# Designing a minibinder for TonB

The target is the energy transducer TonB from Nitrospira, possibly a single domain of it.

Target sequence: MPSIRESIRLVNRPTPRAREAIVSRILHADYGWLAEMLFAKVEQSKRYPTFAKSRRWQGNVMLQAVIHEDGSISDITIVTPSGHSILDLDAVALLEQASPVQLKYPLGQSHVVVHIPIGYRLE

Starting binder sequence: EDEVEKKLKEFLDSDDDLSLSSDFARLISSFIDKYPDNPKKLEKFKKMMNKKKDKLSPENRKRFESVEKELN

Every structure and outcome here comes from computer prediction, not from a laboratory measurement.

1. Problem: What does the swap D23→N, in a loop of the starting binder, do to predicted binding?

Solution: Predicted binding is stronger, and this mutant becomes the current lead. D23 has no consistent contact with the target, while N23 just reaches target E96. Nearby, binder R26 gains a backbone hydrogen bond to E96, and binder A25 and S29 settle against target V92 and L89, respectively, although binder S22 loses its packing with E96. Removing a negative charge near this glutamate may let helix 3 sit closer.

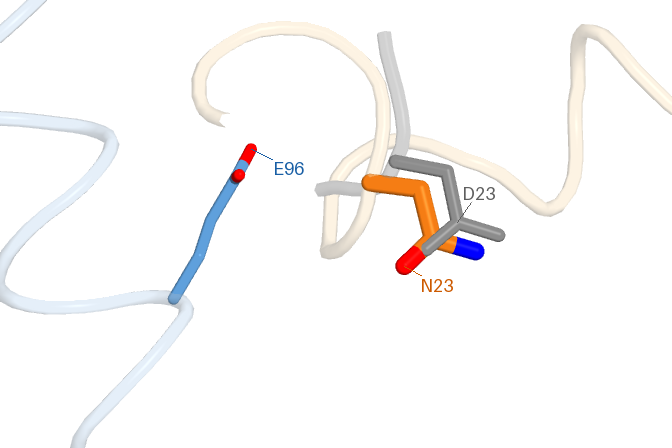
Binder swap D23→N beside target E96, with the old side chain gray, the new one orange and target residues blue. Here and below, any dashes link polar atoms that lie close in one sampled model; only those that persist from model to model count as bonds in the text.

2. Problem: How does the current lead respond to E59→D in helix 5?

Solution: The predicted effect is neutral, so the swap is not kept. Binder E59 only grazes target I76, and the shorter aspartate keeps the charge but loses that touch. The contact appears to contribute little.

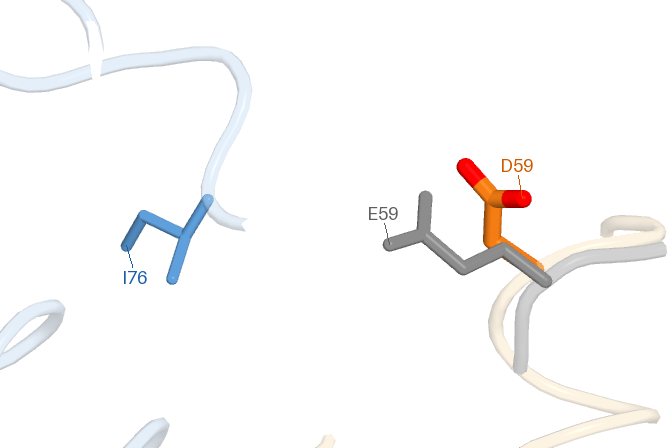
Binder swap E59→D, shown with target I76.

3. Problem: What happens when the loop swap D37→M is combined with E59→D?

Solution: The pair is expected to reduce affinity sharply and is dropped. Binder D37 forms a salt bridge with target R55, whereas the uncharged methionine merely brushes target S54. Position 59 again lets go of target I76, and binder V67 loses contact with target I86. Since E59→D is neutral alone, D37→M is the likely cause, plausibly through the lost charge pairing.

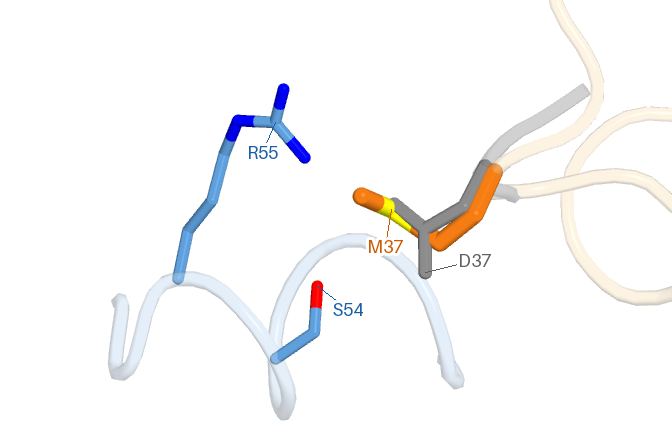
Binder swap D37→M, shown with target S54 and R55.

4. Problem: How does the binder fare with S21→H in helix 2 and E70→W in helix 5?

Solution: The predicted effect is strongly negative, and the current lead stands. No reliable bound arrangement emerges, so only the old contacts can be read. Binder S21 has no lasting contact, but binder E70 lies against target W57, H84, S85 and I86 and hydrogen-bonds to the backbone of S85 and I86. A carboxylate suits the exposed backbone NH groups at the start of a helix, and bulky tryptophan cannot take that role. This makes E70→W the natural suspect, though the swaps are not tested separately.

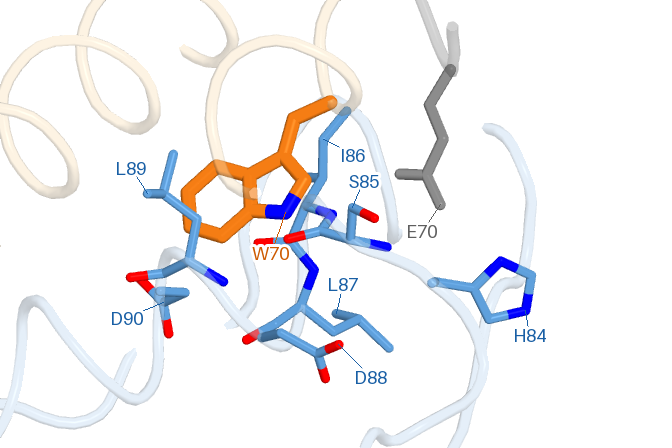
Binder swap E70→W, laid onto the earlier design's pose, with target residues H84 through D90.

5. Problem: What comes of pairing S22→G, in a loop, with D33→N, in helix 3?

Solution: Predicted binding is essentially unchanged, and neither swap is kept. Binder S22 skims target E96, and G22 skims both V92 and E96. Binder D33 hydrogen-bonds to target T50, including its backbone, while N33 bonds to the backbone of T50 and F51 and rests against P49. Position 33 therefore seems able to do without a charge when a similarly sized polar group supplies hydrogen bonds.

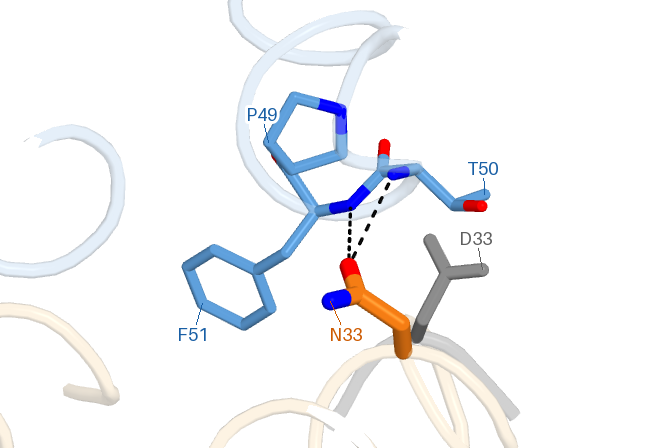
Binder swap D33→N, shown with target P49, T50 and F51.

6. Problem: What is the effect of enlarging an aromatic residue in helix 5 with F64→W?

Solution: This swap is expected to enhance affinity, and it joins N23 in the current lead. Neither ring makes a sustained contact with the target, and binder V67 loses its packing with target I86, so the contacts do not explain the gain. Tryptophan might improve the binder's internal packing, but that is conjecture.

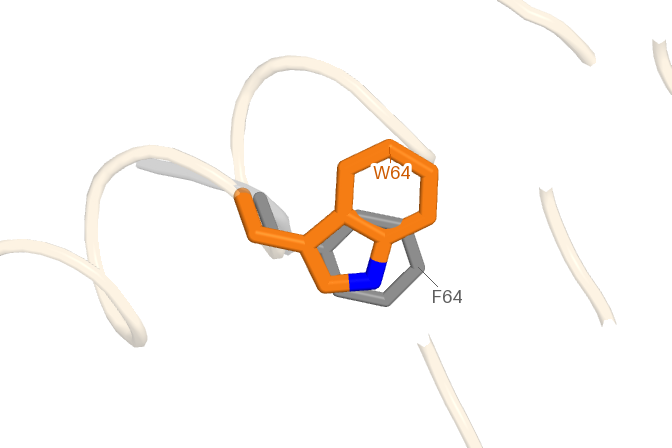
Binder swap F64→W, with no target residue near enough to draw.

7. Problem: With W64 in place, what does the loop swap N23→D do?

Solution: Predicted binding is weaker, so N23 stays. Either residue only lightly touches target E96, but with aspartate, binder A25 loses its backbone hydrogen bond to E96. This agrees with the first mutant: a negative charge at position 23 probably disturbs the fit around the target's glutamate.

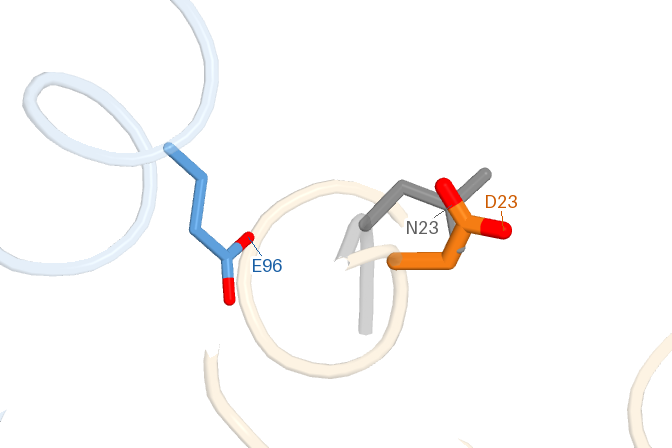
Binder swap N23→D, shown with target E96.

8. Problem: What follows from reversing a charge in helix 5 with E59→K?

Solution: The swap is predicted to be neutral and is set aside. Binder E59 has glancing contacts with target I76 and T77, and lysine has equally faint ones with D75 and I76. Binder D33 adds packing with target P49 and T50, to no evident benefit. With glutamate, aspartate and lysine all faring alike, position 59 looks peripheral.

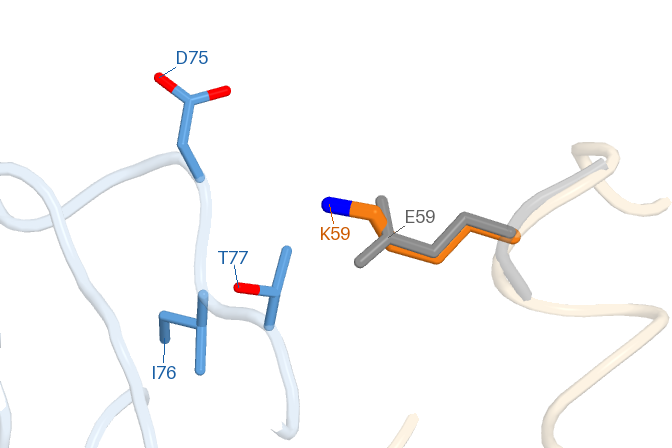
Binder swap E59→K, shown with target D75, I76 and T77.

9. Problem: How do E10→K in helix 1 and P58→E in helix 5 act together?

Solution: Expected affinity stays about level, and the current lead remains. Neither binder position engages the target before or after the swaps, which probably explains why the altered charges are tolerated.

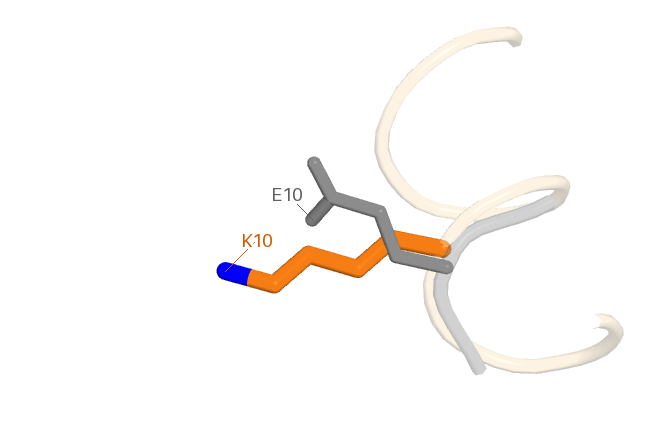
Binder swap E10→K, with no target residue within drawing range.

10. Problem: What does the charge reversal R26→E do in helix 3?

Solution: It makes no appreciable difference to predicted binding and is not adopted here. Both binder residues form a backbone hydrogen bond to target E96 and lie against target Q97. A bond made through the backbone does not require a particular side chain, which may be why either charge serves.

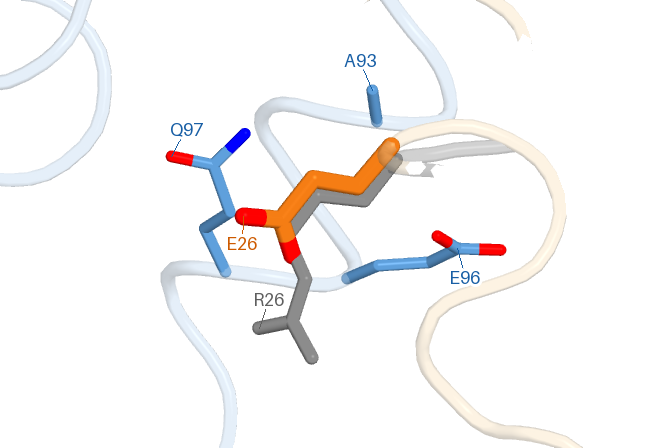
Binder swap R26→E, shown with target A93, E96 and Q97.

11. Problem: What results from placing both R63→V and S66→F in helix 5?

Solution: The combination is predicted to be highly deleterious and is discarded, with no dependable placement of the binder on the target. In the current lead, binder R63 hydrogen-bonds to the backbone of target I76 and rests on V92, while binder S66 just meets target S85. Valine lacks arginine's reach and hydrogen-bonding group, and phenylalanine could crowd the space near S85. Either swap, or both, may be responsible.

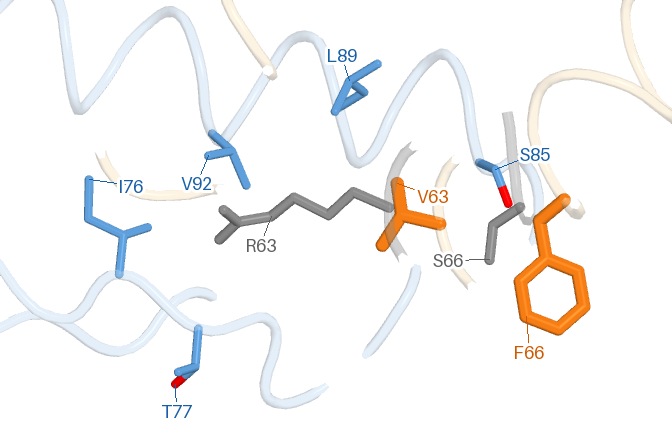
Binder swaps R63→V and S66→F, shown with target I76, T77, S85, L89 and V92.

12. Problem: How does the binder respond to D33→A in helix 3 together with P36→L in the following loop?

Solution: Predicted binding is far weaker, so both swaps are left behind. The mutant cannot be positioned on the target with confidence. Alanine has no side-chain group to replace binder D33's hydrogen bonds with target T50, and leucine adds bulk where binder P36 nestles against target T50 and F51. This mutant alone cannot tell those costs apart.

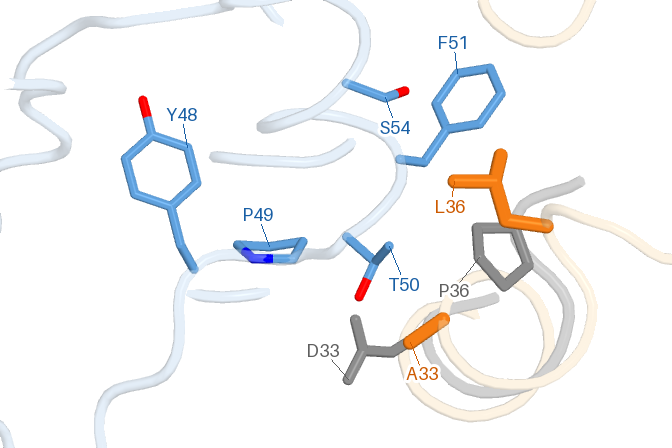
Binder swaps P36→L and D33→A, shown with target Y48, P49, T50, F51 and S54.

13. Problem: What does the loop swap P36→L do by itself?

Solution: Its predicted effect is strongly negative, and the current lead holds. Binder L36 still contacts target T50 and F51, as proline does, but binder S29 loses its packing with target L89. The larger side chain may nudge helix 3 out of position. Because this swap is so costly alone, the previous mutant says little about D33→A.

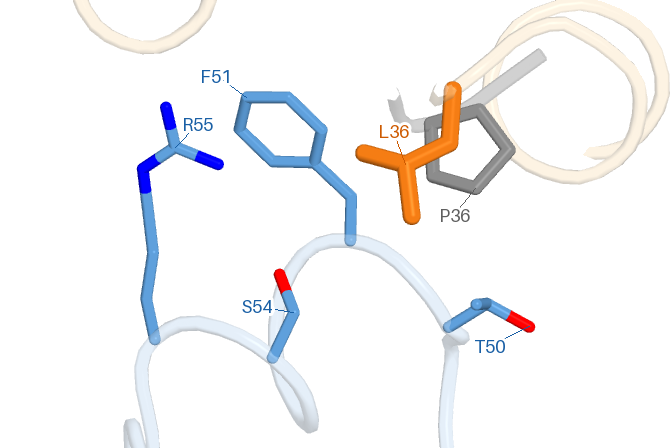
Binder swap P36→L, shown with target T50, F51, S54 and R55.

14. Problem: What happens when P36→L is accompanied by R63→F in helix 5?

Solution: Expected affinity falls steeply relative to the current lead, and the pair is not retained. Binder L36 keeps only target F51 of proline's partners. Binder F63 lies against target I78, S85 and L89, giving up arginine's hydrogen bond to I76 and contact with V92.

Elsewhere, binder S22 gains packing with target E96, and binder D33 gains contact with target P49 and a hydrogen bond to the F51 backbone. However, binder A25 and R26 lose their backbone bonds to E96, and A25 leaves V92. The new contacts do not make up for P36→L, and the separate effect of R63→F remains unknown.

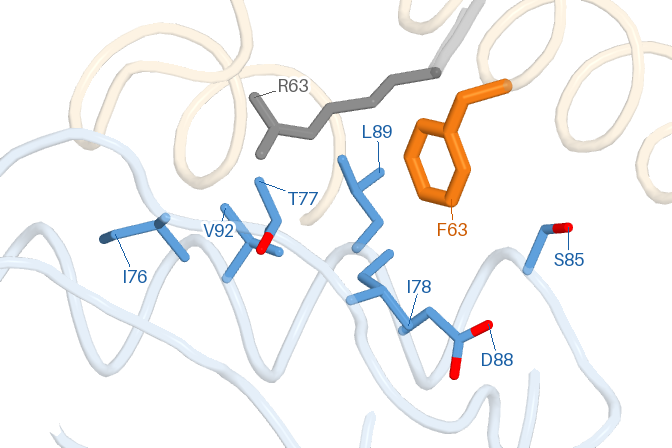
Binder swap R63→F, shown with target I76, T77, I78, S85, D88, L89 and V92.

15. Problem: How does A25→N in helix 3 affect the current lead?

Solution: The swap is expected to reduce affinity, so alanine stays. Binder A25 fits against target L89, V92 and A93 and makes a backbone hydrogen bond to E96. Asparagine keeps L89 and A93 and both touches and hydrogen-bonds to E96, but it loses V92. Binder R26 loses its backbone bond to E96, and binder R63 gains contact with L89 while losing its bond to target I76. A larger, polar side chain seems poorly suited to this snug, mostly hydrophobic patch.

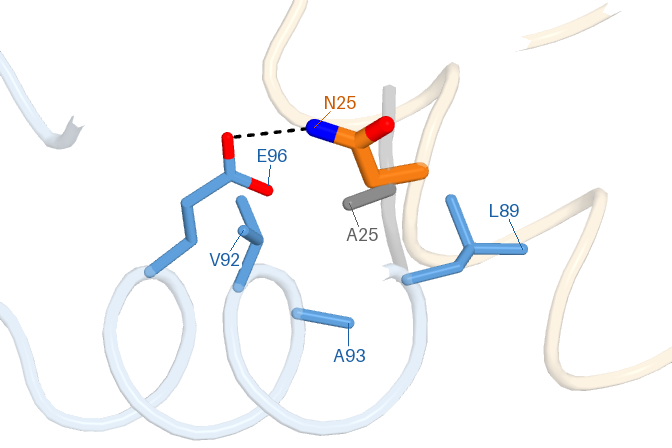
Binder swap A25→N, shown with target L89, V92, A93 and E96.

16. Problem: What is the result of combining R26→E in helix 3 with the loop swap P36→A?

Solution: The pair is predicted to be beneficial, and both swaps enter the current lead. Binder E26 preserves the backbone bond to target E96 and the contact with Q97, despite bringing a like charge near E96. Binder A36 retains proline's contacts with target T50 and F51, and binder L42 in helix 4 now reaches F51 too.

R26→E is neutral alone, which points to P36→A or to the combination, as the alanine swap is never tested singly. A small residue may let the binder close around F51, consistent with leucine's poor showing at position 36.

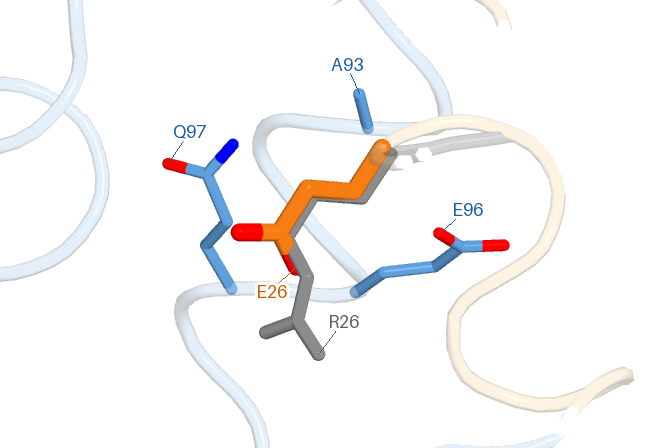
Binder swap R26→E, shown with target A93, E96 and Q97.

17. Problem: What does the charge reversal D16→K do in a binder loop?

Solution: The predicted effect is negligible, and the swap is not kept. Neither aspartate nor lysine holds a contact with the target, so the charge here appears to matter little.

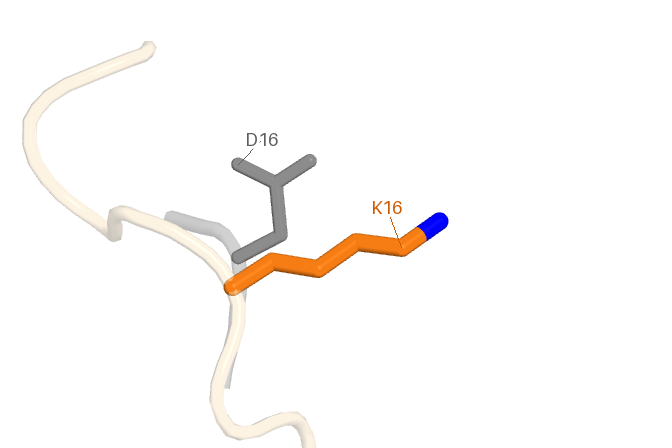
Binder swap D16→K, with no target residue close enough to show.

The best design overall is mutant 16, which carries D23→N, R26→E, P36→A and F64→W. Its predicted binding is far stronger than the starting binder's, and its interface is modelled with confidence.

Final binder sequence: EDEVEKKLKEFLDSDDDLSLSSNFAELISSFIDKYADNPKKLEKFKKMMNKKKDKLSPENRKRWESVEKELN

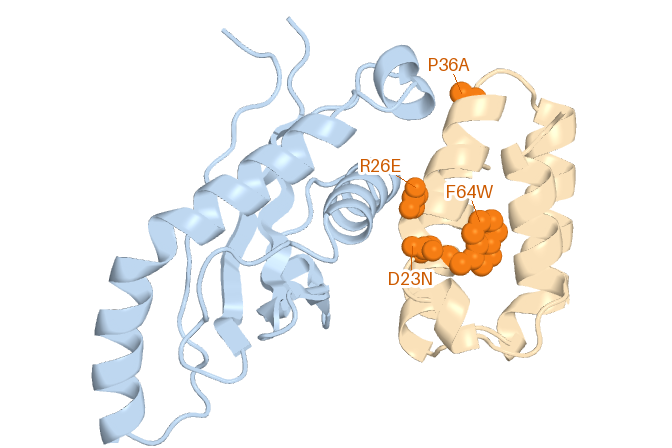
The whole final complex, with the target pale blue, the binder pale orange and the side chains that differ from the start as orange spheres.

For this target, the predictions favor close packing along the helix bearing L89, V92 and A93, supplied by binder A25, I28, S29 and V67. Position 25 does better with small, nonpolar alanine than with asparagine. Binder positions 25 and 26 make backbone hydrogen bonds to target E96, and nearby position 23 prefers uncharged asparagine to aspartate, whereas position 26 accepts either charge. Around target F51, the predictions favor hydrophobic I32, L42 and L71 on the binder, with a compact residue such as alanine at position 36.

The modelled polar anchors are binder D33 at target T50, where asparagine also seems acceptable, binder R63 at the backbone of target I76, and binder E70 at the backbone of target S85 and I86. R63 and E70 look worth preserving, although each is replaced only alongside another swap. Aspartate also appears preferable to methionine at binder position 37, even though its salt bridge to target R55 is not among the final contacts. Tryptophan is favored at binder position 64 without touching the target, while positions 10, 16, 58 and 59 tolerate the swaps tried. The predictions argue against leucine at 36, asparagine at 25, aspartate at 23 and, more tentatively, trading the polar anchors for hydrophobic side chains.